The target is a ribosomal RNA small subunit methyltransferase from Streptococcus.

Target sequence: MVDYGSQVLLNSLEFNQGETLLDLGCGYGPLGISLAKVQGIKPTMVDINNRAIDLAKQNANKNGVDADIYQSNIYEKVTGTFDHVISNPPIRAGKQVVHAIISESINYLNVGGDLTIVIQKNKVPQVQKRKWKKFSEMLRF

Starting nanobody, numbered sequentially along its chain: QVQLQESGGGLVQAGGSLRLSCAASGNPSDLIIMGWYRQAPGKEREFVAAIFDNGGALYADSVKGRFTISRDNAKNTVYLQMNSLKPEDTAVYYCASLARAYWGQGTQVTVSS

All structures and binding outcomes here are predicted by computation, not measured.

Is the A101→D candidate better, worse or the same as the parent sequence for binding?

Prediction: Far worse. The binder's A101, in CDR3, nestles against target I106 and L109 and makes backbone hydrogen bonds with G112 and G113. With aspartate, no reliable complex emerges, probably because this snug hydrophobic site cannot accommodate a charge.

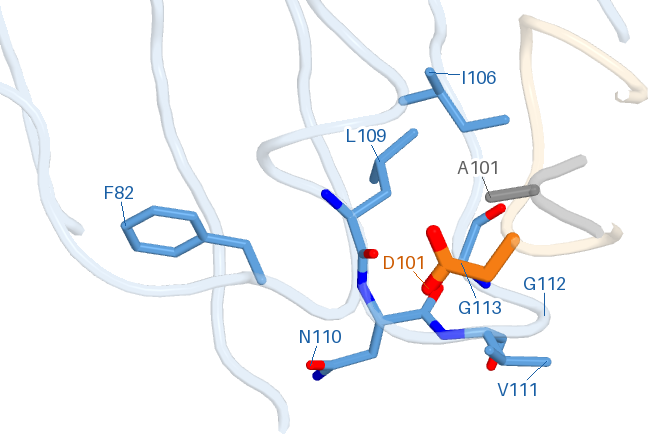
A101→D overlaid near target I106, L109 and G112, with the old side chain gray, the new one orange and target residues blue. In every panel, a dashed line is a polar contact in that particular model; only those that persist from model to model count as bonds in the text.

In the model, does F52→S tighten or loosen the complex?

Prediction: Neither, to any clear degree. The binder's F52, in CDR2, only grazes target I102 and Q128. Serine grazes target L139 instead, which binder I33 now also contacts. The ring seems to contribute little in this setting, and the parent sequence stays.

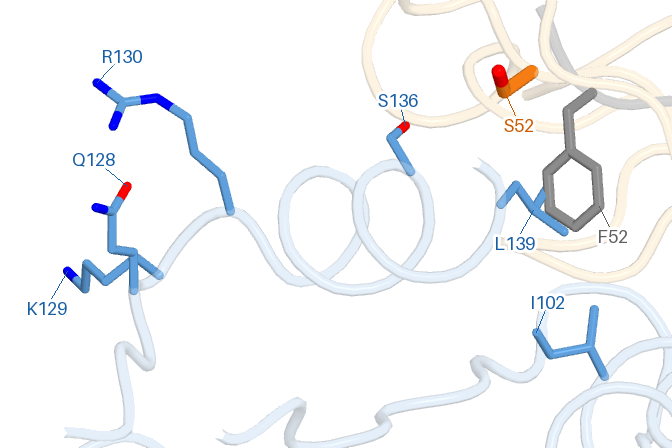
F52→S with target I102, Q128 and L139.

Does D53→S weaken or strengthen the association?

Prediction: It strengthens it. The binder's CDR2 gives up a salt bridge to target K131, and serine finds no lasting partner. However, binder F52 and L98 now rest against target I102, and this hydrophobic contact may be worth more than the charge pair. D53→S enters the parent sequence.

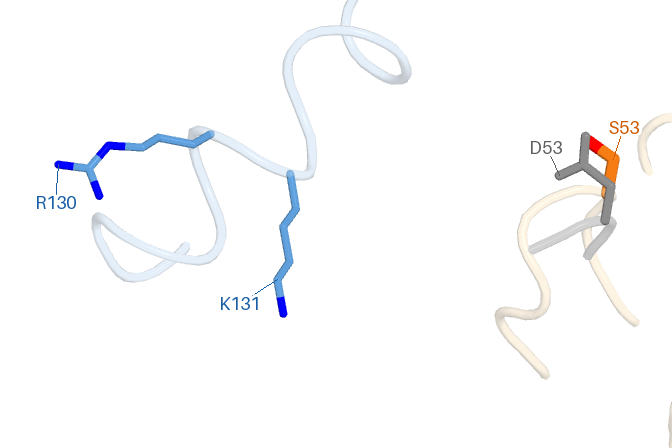
D53→S with target R130 and K131.

Before F52→N goes on the order sheet, does it hurt binding?

Prediction: Yes, badly. Asparagine loses the ring's contact with target I102 and merely brushes S136, L139 and F141. The binder shifts, and its L58 also leaves I102. Unlike in the earlier serine candidate, F52 now has a real contact to lose, which may explain the cost.

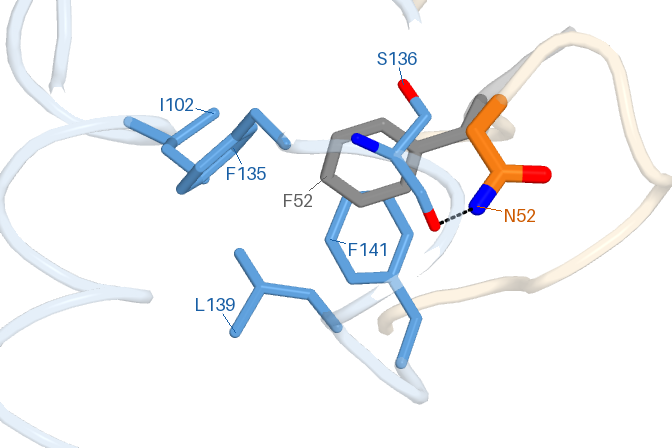
F52→N with target I102, S136, L139 and F141.

Should we expect F52→V to boost binding?

Prediction: No, expect a steep decline. Valine meets target F141 in place of I102. Hydrophobic character alone appears insufficient, and the reach of the phenylalanine ring probably matters.

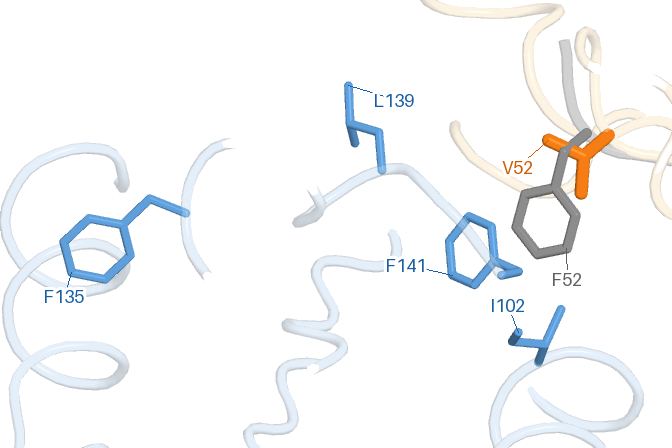
F52→V with target I102 and F141.

Does the N54→F candidate show enhanced affinity over the parent sequence?

Prediction: No, greatly diminished. The binder's N54, in CDR2, has no persistent target contact, yet phenylalanine leaves the complex without a dependable arrangement. The contacts do not explain this result.

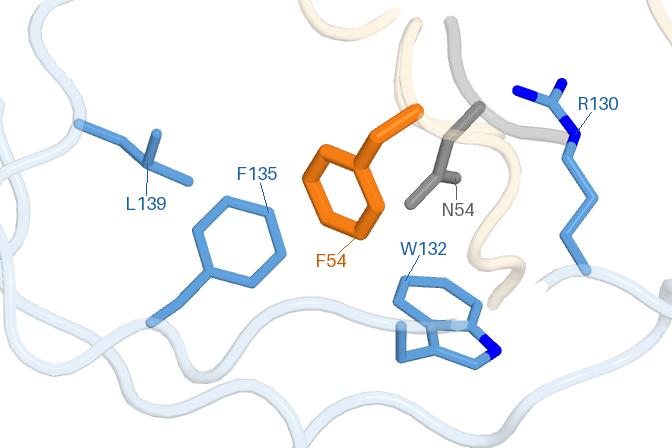
N54→F with target R130, W132 and F135.

Does Y102→N make a better binder, a worse one or much the same?

Prediction: A much worse one. The binder's Y102, in CDR3, lies against target V111 and G112. With asparagine, the model finds no convincing fit, suggesting that a small polar group cannot replace the broad ring.

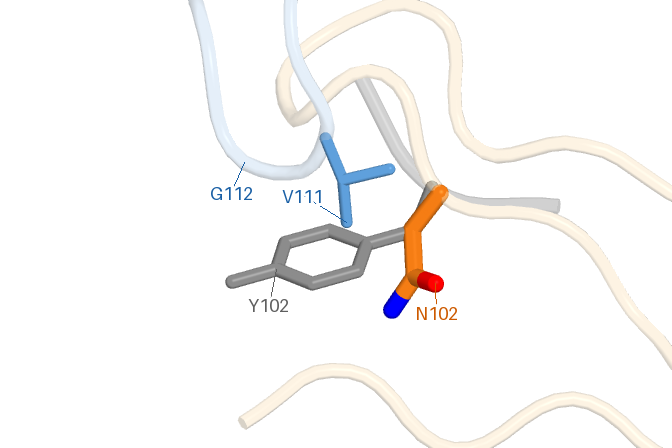
Y102→N with target V111 and G112.

Is the modelled complex tighter or looser with A99→V?

Prediction: Tighter. This CDR3 position keeps its backbone hydrogen bond with target L115, and valine adds contact with target F141, although binder L58 leaves target I102. The extra nonpolar bulk plausibly fills space beside the paired backbones. A99→V is carried forward.

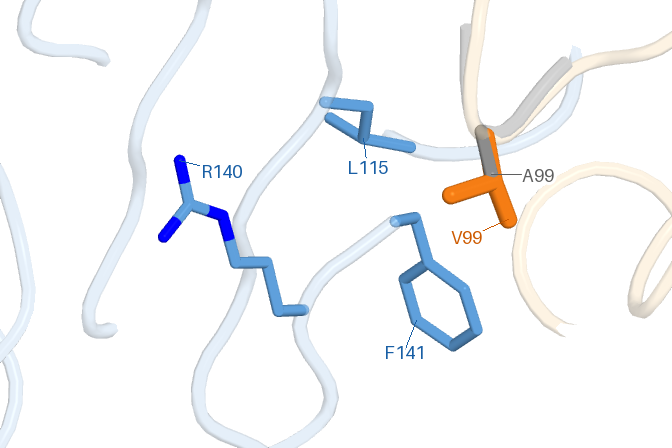
A99→V with target L115 and F141.

Is the association stronger or weaker after L58→F?

Prediction: Stronger. The binder's L58, in CDR2, contacts target H99, while phenylalanine extends along the same helix to I102 and S103 as well. Broader coverage of the helix is the likely benefit, and L58→F joins the parent sequence.

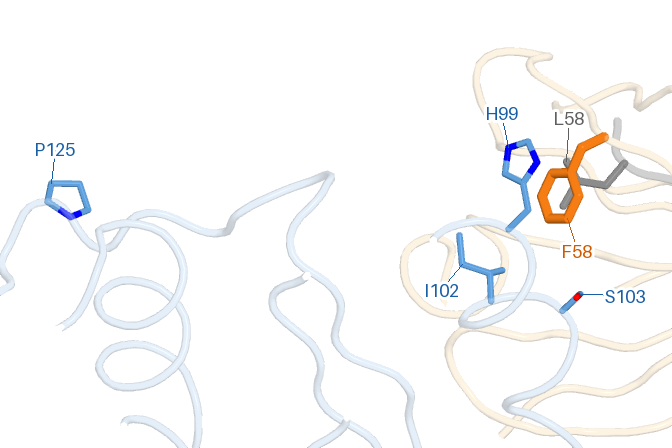
L58→F with target H99, I102 and S103.

Would ordering F58→T mean a loss of binding?

Prediction: Yes, a large one. Threonine still touches target H99 and even forms a hydrogen bond with it, but no longer reaches I102 or S103. The polar bond apparently cannot repay the lost surface.

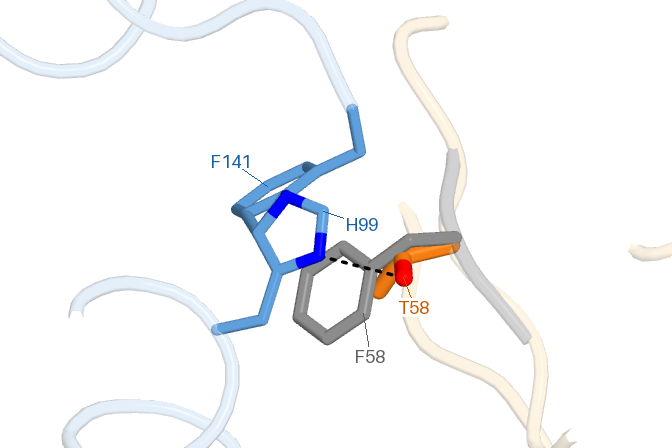
F58→T with target H99 and F141.

Is a boost in binding likely from S97→E?

Prediction: No, expect a sharp drop. The binder's S97, in CDR3, lightly touches target I106, and glutamate yields no trustworthy complex. A long, charged side chain may be hard to fit beside this hydrophobic residue.

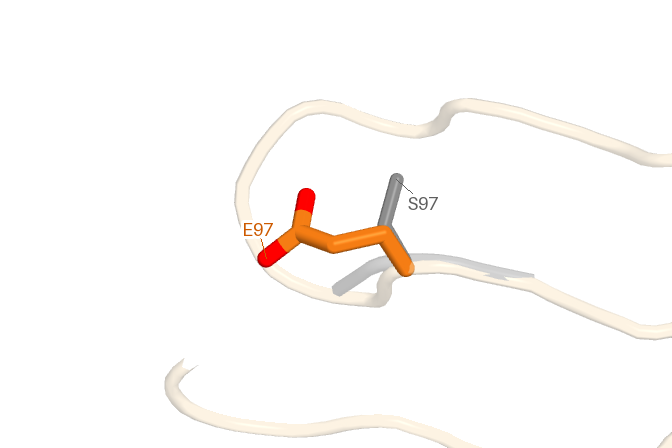
S97→E overlaid on the parent sequence's pose.

Does Y102→I enhance affinity?

Prediction: No, it is much diminished. Isoleucine loses target V111 and only skims G112. The binder moves: its R100 trades close packing against G112 for a backbone hydrogen bond, and its A101 loses target I106. Together with the asparagine result, this suggests that the tyrosine ring helps seat CDR3.

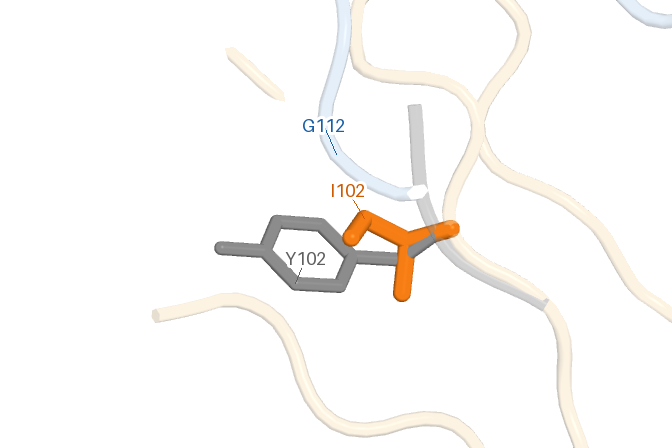
Y102→I with target G112.

For binding, is F58→W better, worse or the same?

Prediction: About the same. Tryptophan covers target H99, I102 and S103 just as phenylalanine does, while binder L98 moves from target I102 to I106. The larger ring seems to offer nothing extra, so F58 stays.

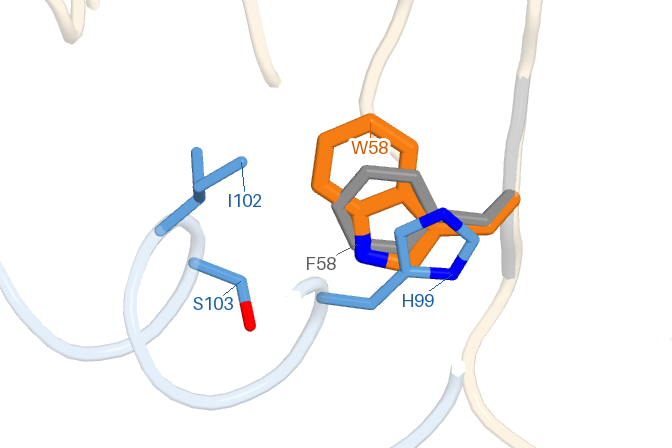
F58→W with target H99, I102 and S103.

Does I32→H tighten or loosen the computed complex?

Prediction: Neither; it is essentially unchanged. At this CDR1 position, neither residue keeps hold of the target, which probably explains the tolerance. Binder L98 again trades target I102 for I106, and the substitution is not kept.

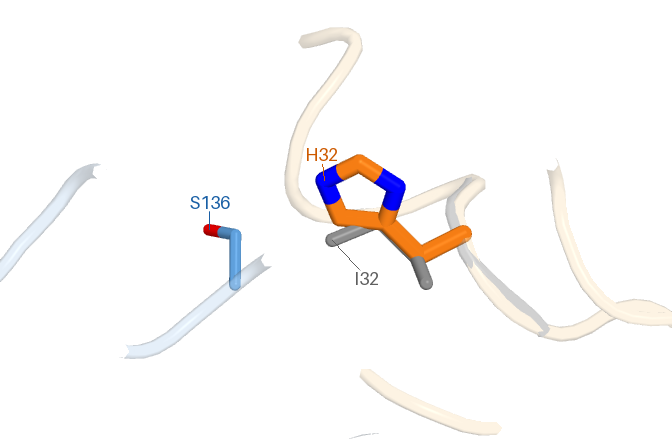
I32→H with target S136.

Does S97→T strengthen or weaken the association?

Prediction: It weakens it, though less severely than glutamate. Threonine, like serine, makes only glancing contact with target I106, so the contacts give no clear reason. Both results would fit a position with little spare room.

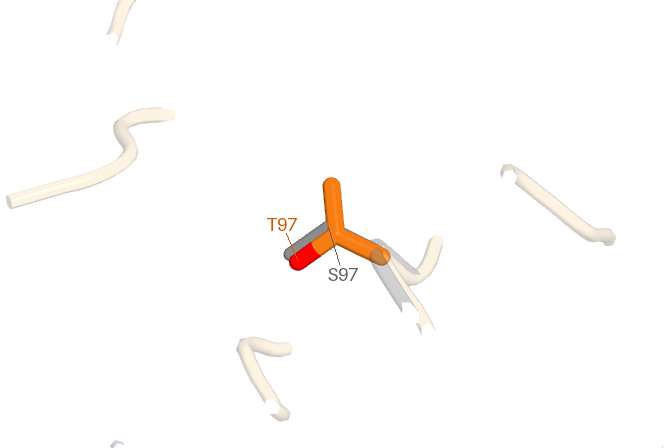
S97→T shown with the old binder overlaid on the new pose.

The best design carries D53→S + L58→F + A99→V and is predicted to bind far better than the starting nanobody, with a confidently modelled interface.

Final sequence: QVQLQESGGGLVQAGGSLRLSCAASGNPSDLIIMGWYRQAPGKEREFVAAIFSNGGAFYADSVKGRFTISRDNAKNTVYLQMNSLKPEDTAVYYCASLVRAYWGQGTQVTVSS

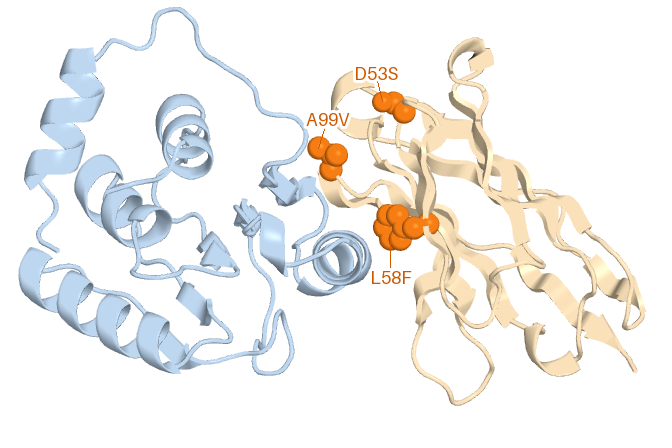
The final complex, with the target pale blue, the binder pale orange and the changed side chains as orange spheres.

The predictions favor a binder that covers the target's H99–N107 helix with hydrophobic side chains and pairs with its G112–L115 strand. On the helix, binder I33, F52, F58 and L98 gather around target I102. Framework F47 meets target S103, Y37 hydrogen-bonds to that residue's backbone, and Y37 and W103 lie against target I106. Binder position 52 does best with phenylalanine once it engages I102, and position 58 with phenylalanine or tryptophan.

Along the strand, the predictions favor valine over alanine at binder position 99, a small nonpolar residue at 101 and tyrosine at 102. Binder V99, R100 and A101 supply hydrogen bonds to the target backbone, and R100 forms a salt bridge with target D114. At binder position 53, serine is preferred to aspartate despite the lost salt bridge. The changes to avoid are acidic residues at 97 or 101, even modest added bulk at 97, phenylalanine at 54, and smaller replacements for the engaged rings at 52, 58 and 102.